Side-chain substitutions in a minibinder against a Sushi domain-containing protein

An arginine stood out at the target site, set in a loop directly after a valine, so that a long, positively charged side chain lay beside a small hydrophobic one. The target was a Sushi domain-containing protein from Ditrysia, possibly a single domain of it, and the binder was a helical minibinder of 94 residues. Every structure and every effect on binding described here came from computation, not experiment.

Target sequence: MLVCLRNVELYRGDLSRTKVMEDKRRCGHPAVPPNARVSLSNSDIVPGTLATYECDEGYELFGGHQKECTVRGDWKGDSPFCGT

Starting binder sequence: SALAETRRLLEKMGNPEYMMLINLAEKKYSQLLQATSLSEFMDLAEDIIEILEVLAEDIAAEPGAEGELEEHKKLAQQVIDEMQRAMIDQFFNQ

Here is the predicted structure of the unmutated complex.
């Protein structure tokens, strides 16, 4: 268990001092699966923004009901699926 | 705490993006101390580590911030150590 926590040695990525950060720190609008709707906790979709999924009437939610915008601009969490 | 020291370092640097990131890390750290399962705890810890990594990348891209980068890396390791201790205390301590 303790070996799963990373430490600063995992910062082996090459961080160029000349690289200009073209940072938008924003996720794109989350994908909405069939028969679902999504709501956002922040319309600016900044890191930490939660996308919450609900299924249309008559469908049941499977998988994750919520995703989080990460600091890398990706959505984290299990993909939702609305089925019968 | 090391995360509070990280905030003080970033406040001196004056970048609003850094302040947004440390705010998020502190929020997740508060949630981590309240976690009721190891799975929840580990997910929050990974999120915090990723934030610290992004901060390190951003600081490294600043000209002349070599001292701040080294201090940040040191503090980031201390945050990781503090989270490991919290994990033991919350889930493996009687």
């Amino acid at each position: 268990m303790l070996v799963c926590l990373r430490n600063v040695e995992l910062y082996r990525g090459d961080l160029s001092r000349t690289k200009v950060m073209e940072d938008k720190r924003r996720c794109g609008h989350p994908a909405v699966p069939p028969n679902a709707r999504v709501s956002l906790s922040n319309s600016d979709i900044v890191p930490g923004t939660l996308a919450t999924y609900e299924c249309d009437e008559g469908y049941e939610l499977f998988g994750g009901h919520q995703k989080e915008c990460t600091v890398r601009g990706d959505w984290k969490g299990d993909s939702p699926f609305c089925g019968t | 705490s090391a995360l509070a020291e990280t905030r003080r370092l970033l406040e001196k640097m004056g970048n609003p993006e850094y302040m947004m990131l440390i705010n998020l890390a502190e929020k997740k750290y508060s949630q981590l101390l309240q976690a009721t399962s190891l799975s929840e705890f580990m997910d929050l810890a990974e999120d915090i580590i990723e934030i610290l990594e992004v901060l390190a990348e951003d600081i490294a891209a600043e000209p002349g911030a070599e001292g701040e980068l080294e201090e940040h890396k040191k503090l980031a390791q201390q945050v990781i150590d503090e989270m490991q201790r919290a994990m033991i205390d919350q889930f493996f301590n009687q």

The binder approached with its second and third helices. From helix 3, Glu50, Glu53 and Glu57 formed salt bridges with that arginine, target Arg72, while Ile51 and Val54 lay against target Val71. Binder Asp47 and Asp58 paired with target Lys76 and Arg25, respectively. From helix 2, Met20, Leu21 and Leu24 provided nonpolar contacts, and Lys28 paired with target Glu68. Each variant was made from the best design so far, called the reference, and compared with it.

L38D left predicted binding essentially unchanged. Neither leucine nor aspartate at this helix 3 position made lasting contact with the target, which probably explains why the new charge mattered so little. The starting design remained the reference.

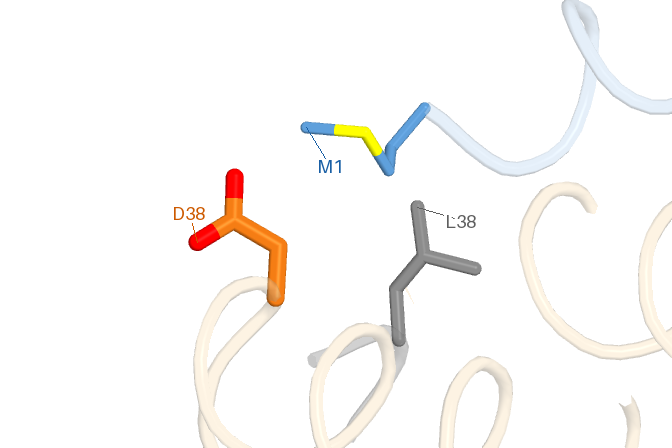
L38D near target Met1, with the old side chain in gray, the new one in orange and target residues in blue. Here and below, any dashes link polar atoms that lie close in one sampled model; the discussion ignores those that don't recur across predictions.

K28L gave a far poorer predicted binder, for which no reliable binding arrangement was found. The lysine in helix 2 had formed a salt bridge with Glu68 on a target strand. Leucine cannot pair with a carboxylate, so that bridge may have helped hold the binder in place.

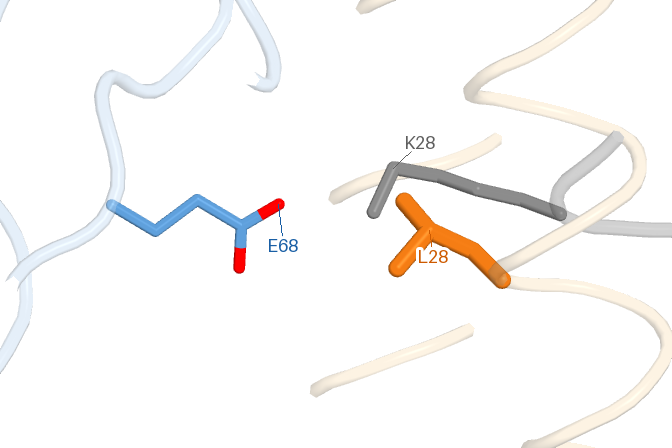
K28L with target Glu68.

A45G, E50H, P63Y and A76L together made a poorer predicted binder. Binder Glu50 had rested against target Val71 and Arg72 and paired with the arginine, whereas histidine only grazed Val71. Glycine gave up a faint contact with target Leu5, and positions 63 and 76 stayed clear of the target. The binder also moved, and its Leu21 left Val71. Looser packing around the valine was a plausible cause, though no single substitution could be blamed.

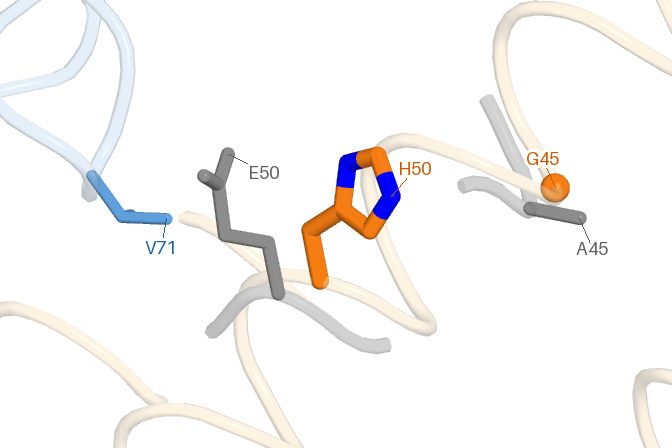
E50H and A45G with target Val71, the old binder superimposed on the new pose.

With L38F and E57Q, the variant was neither a better nor a poorer predicted binder. Glutamine replaced the salt bridge to target Arg72 with a hydrogen bond, and phenylalanine brushed target Val3, while binder Leu21 and Ile51 lost their contacts with Val71. A neutral polar group seemed able to stand in for the acid at position 57.

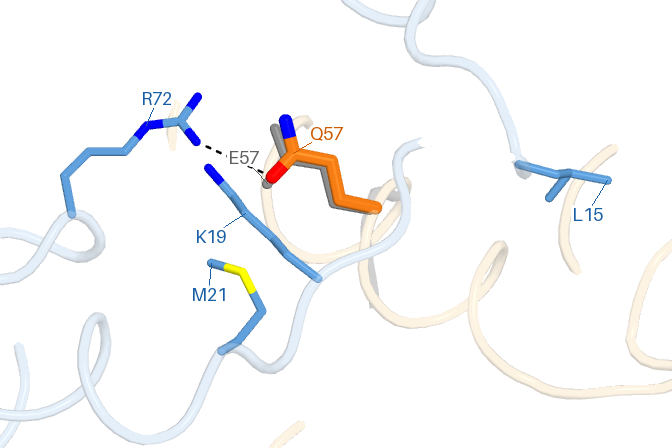
E57Q with target Leu15, Lys19, Met21 and Arg72.

E17W with E53W produced a comparable predicted binder. Tryptophan 17 lay against target Glu22, Arg25 and Pro47, where glutamate had only skimmed the surface, but tryptophan 53 reduced a salt bridge with Arg72 to a glancing contact. The binder repositioned, bringing its Val54 and Glu57 to target Arg25 and taking its Leu21 off Val71. These gains and losses may have cancelled.

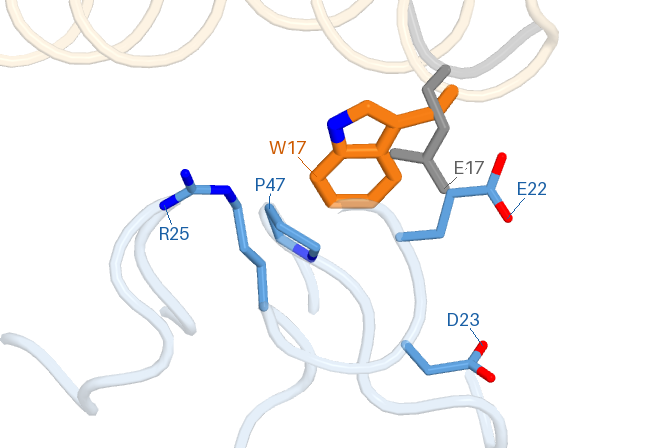
E17W with target Glu22, Asp23, Arg25 and Pro47.

L21F and P63A likewise made no appreciable difference to predicted binding. Phenylalanine took over the leucine's contact with target Val71, suggesting room for a larger side chain, and loop position 63 remained away from the interface. A new salt bridge between binder Glu53 and target Arg6 brought no evident benefit.

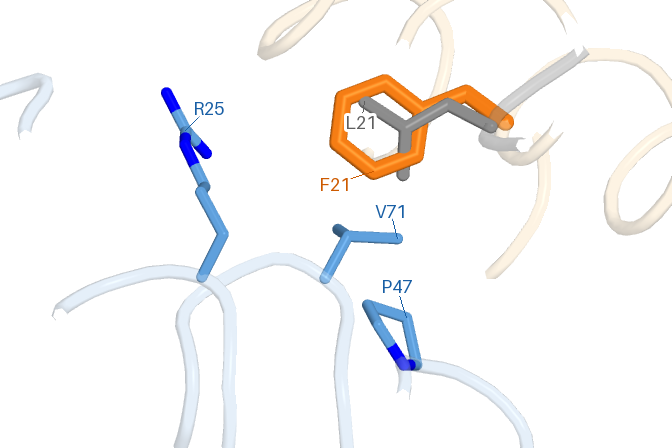
L21F with target Arg25, Pro47 and Val71.

E50Q with I80R yielded a better predicted binder, which became the reference. Glutamine kept the packing against target Val71 and Arg72 but gave up the salt bridge. In helix 4, arginine lost the isoleucine's faint contacts with target Arg6 and Val8, and the binder settled differently. The contacts did not explain the gain, nor could it be assigned to either substitution, but position 50 evidently could do without its charge.

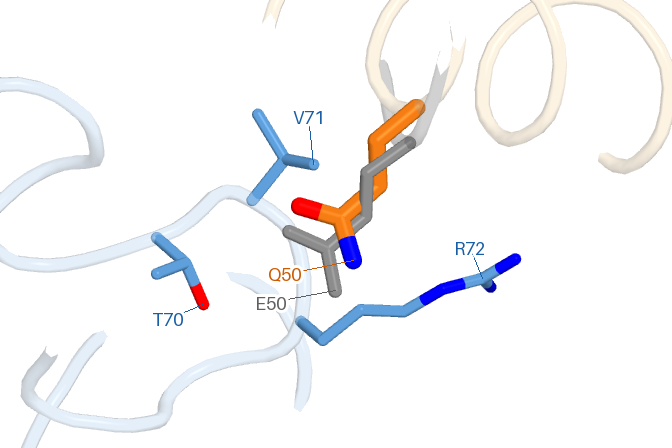
E50Q with target Thr70, Val71 and Arg72.

D47Y made a much poorer predicted binder. The helix 3 aspartate had paired with target Lys76, despite lying near the similarly charged Glu68. Tyrosine hydrogen-bonded to target Glu68 and the backbone of Gly48 and Cys69, and leaned on Glu68 and Thr70. In the altered arrangement, binder Glu53 regained a bridge to Arg72, while binder Met20 left target Val46. The new contacts apparently could not compensate for losing the Lys76 pair and accommodating a bulky ring.

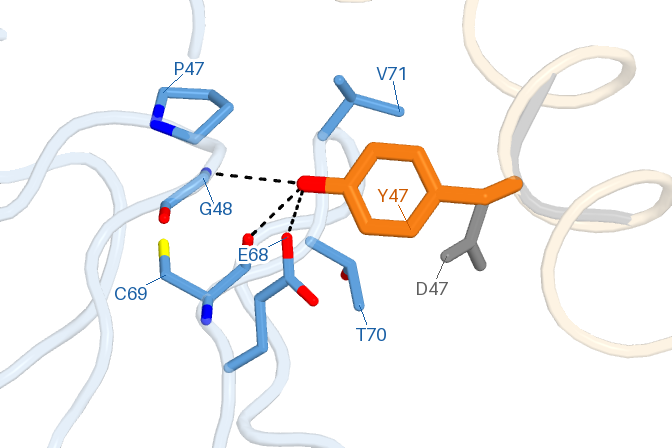
D47Y with target Pro47, Gly48, Glu68, Cys69, Thr70 and Val71, the old binder superimposed on the new pose.

The combination of E17S, L24V, D47E and E57Y was also a far poorer predicted binder, and could not be placed reliably on the target. It shortened the leucine that covered target Pro47 and Gly48, lengthened the acid paired with Lys76 and removed an acid paired with Arg72. Binder Glu17 had no persistent contact in the reference. With several interactions disturbed at once, the cause remained unresolved.

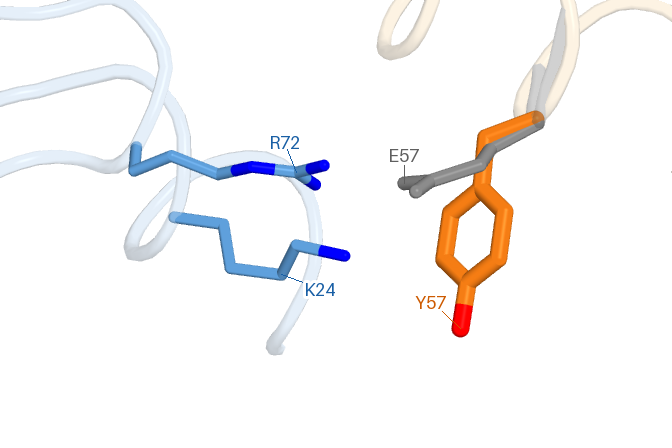
E57Y with target Lys24 and Arg72, the variant superimposed on the earlier design's pose.

D43N gave an equivalent predicted binder. Aspartate and asparagine both made only marginal contact with target Lys76, so the charge at this helix 3 position seemed to contribute little at this stage.

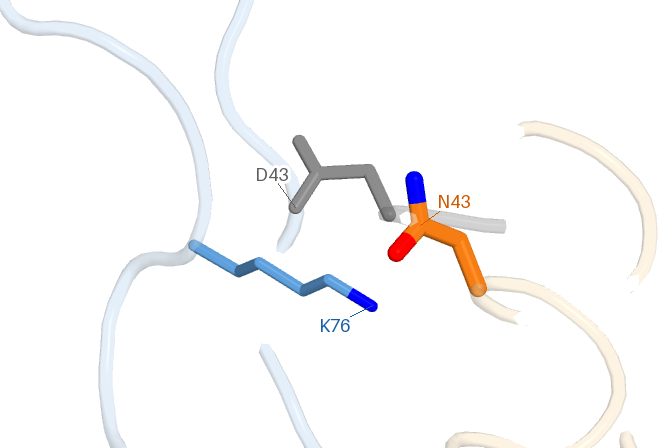
D43N with target Lys76.

E57L resulted in a poorer predicted binder. The salt bridge to target Arg72 disappeared, and leucine found no partner. As the binder moved, its Gln50 lost contact with Val71 and Arg72, and its Ile51 with Val71. Given the earlier tolerance of glutamine, position 57 appeared to need a group able to accept a hydrogen bond from arginine.

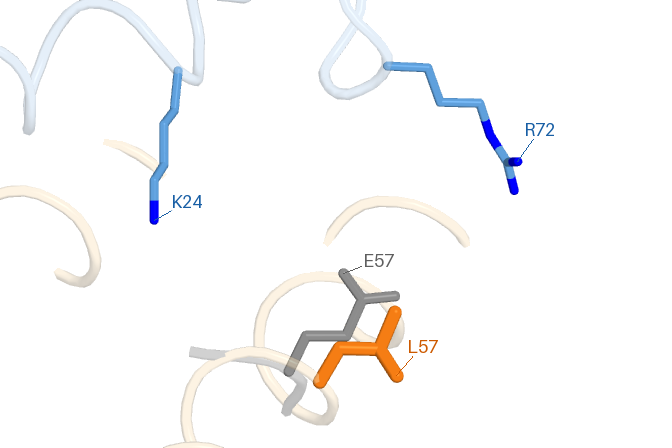
E57L with target Lys24 and Arg72.

L21R, Q34K, K73L and A86S together gave a better predicted binder, and all four were carried into the new reference. Only position 21 touched the target. Its arginine retained the contact with Val71, presumably through its aliphatic stem, although it brought positive charge close to target Arg25. The binder adjusted its position, and its Glu57 gained a salt bridge to Arg25. That bridge may have helped, but the substitutions were not tested separately.

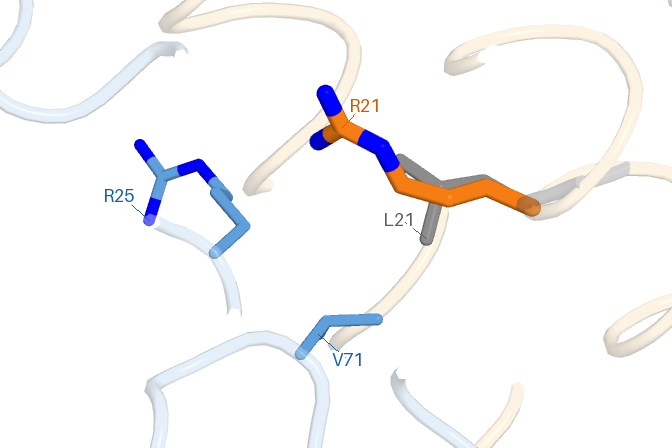
L21R with target Arg25 and Val71, the old binder superimposed on the new pose.

M20Y with K28N was a far poorer predicted binder, with no dependable model of the complex. Methionine had lain against target Val46, and lysine had paired with Glu68. Asparagine is short and uncharged, so the result agreed with K28L, though the rigid tyrosine could also have contributed.

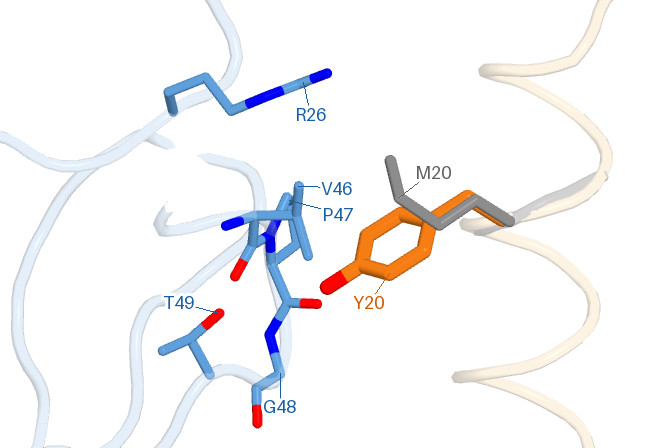
M20Y with target Arg26, Val46, Pro47, Gly48 and Thr49, the variant superimposed on the earlier design's pose.

D58E, alone, made a much poorer predicted binder. Aspartate had formed a salt bridge with target Arg25, whereas glutamate held no stable contact. The binder was displaced, and its Leu73 met target Val8. Since the charge was unchanged, the extra methylene group probably put the carboxylate in an unsuitable place.

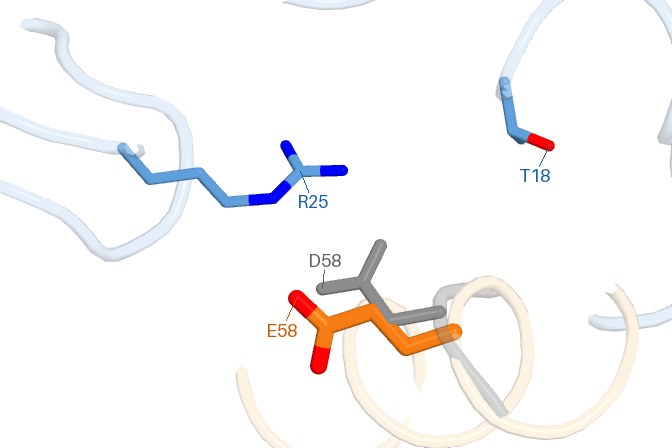
D58E with target Thr18 and Arg25.

Y18K and A61G left the variant about level with the reference as a predicted binder. Neither position engaged the target before or after. A change in placement brought binder Met42 and Ala45 against target Leu5 and binder Glu46 against target Arg6, without apparent advantage, and the reference was kept.

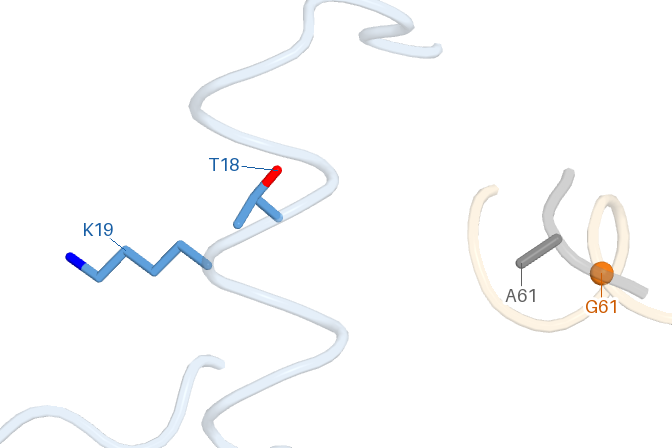
A61G with target Thr18 and Lys19.

I51F, E53Y, E57I and A61T produced a far poorer predicted binder that lacked a credible binding mode. Binder Ile51 had contacted target Val71, Glu53 had paired with Arg72, and Glu57 had bridged Arg25 and Arg72, while Ala61 had no partner. Removing both acids while enlarging the side chain against the valine plausibly spoiled both charge and shape matching.

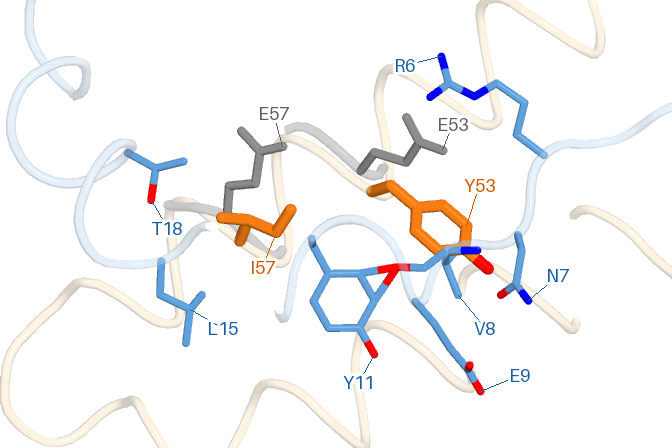
E57I and E53Y with target Arg6, Asn7, Val8, Glu9, Tyr11, Leu15 and Thr18, the variant superimposed on the earlier design's pose.

Q31R gave a better predicted binder and became the reference. Neither side chain at this helix 2 position made sustained contact with the target, although the binder's placement changed. Direct contacts therefore offered no explanation, and any effect through overall charge or helix stability was conjectural.

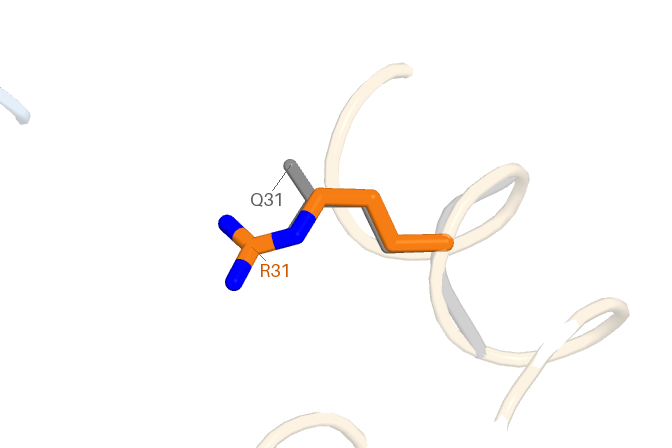
Q31R, with no target residue near enough to draw and the old binder superimposed on the new pose.

M20F was a far poorer predicted binder. Phenylalanine kept the methionine's contact with target Val46 and added Pro47, but the binder moved, breaking the salt bridges from its Glu17 to target Arg26 and from its Glu57 to Arg25. A rigid ring may have fitted this loop only at the expense of charge pairs elsewhere, a reading also consistent with the M20Y variant.

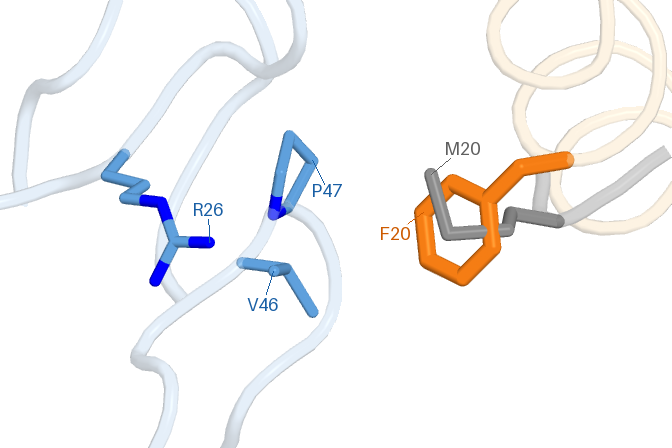
M20F with target Arg26, Val46 and Pro47.

The best design overall thus carried L21R, Q31R, Q34K, E50Q, K73L, I80R and A86S. It was a far better predicted binder than the starting design, with a confidently modelled interface. In it, binder Arg21 hydrogen-bonded to the backbone of target Asp23, and binder Asp43 joined Asp47 in pairing with target Lys76.

Final binder sequence: SALAETRRLLEKMGNPEYMMRINLAEKKYSRLLKATSLSEFMDLAEDIIQILEVLAEDIAAEPGAEGELEEHLKLAQQVRDEMQRSMIDQFFNQ

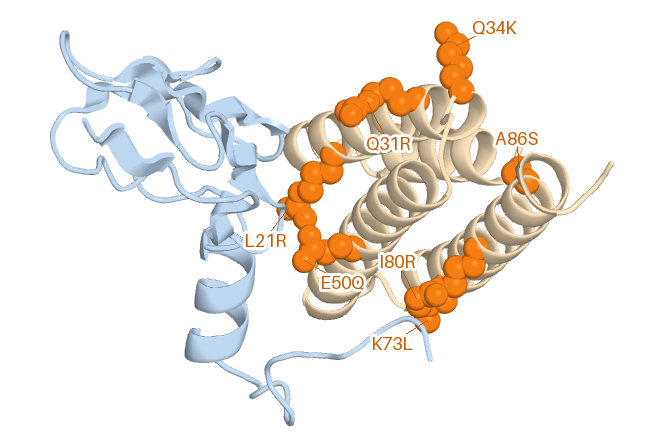
The final complex, with the target in pale blue, the binder in pale orange and side chains that differ from the start as orange spheres.

The predictions favored a binder that covered the target's small nonpolar patches and matched the charges around them. The clearest preferences were lysine at binder position 28 for target Glu68, aspartate at 47 for Lys76, aspartate at 58 for Arg25, and flexible methionine at 20 against Val46. Position 57 favored an acid, or possibly an amide, within reach of Arg72 and Arg25. Binder Gln50, Ile51 and Val54 covered target Val71, and binder Leu24 covered Pro47 and Gly48, although their individual contributions were not isolated. Positions 21 and 53 appeared more permissive.

The predictions disfavored aromatic rings at binder positions 20 and 47, uncharged replacements at 28, hydrophobic side chains at 57 and a longer acid at 58. Additional contacts were not in themselves favorable when they came at the cost of the salt bridges around the site.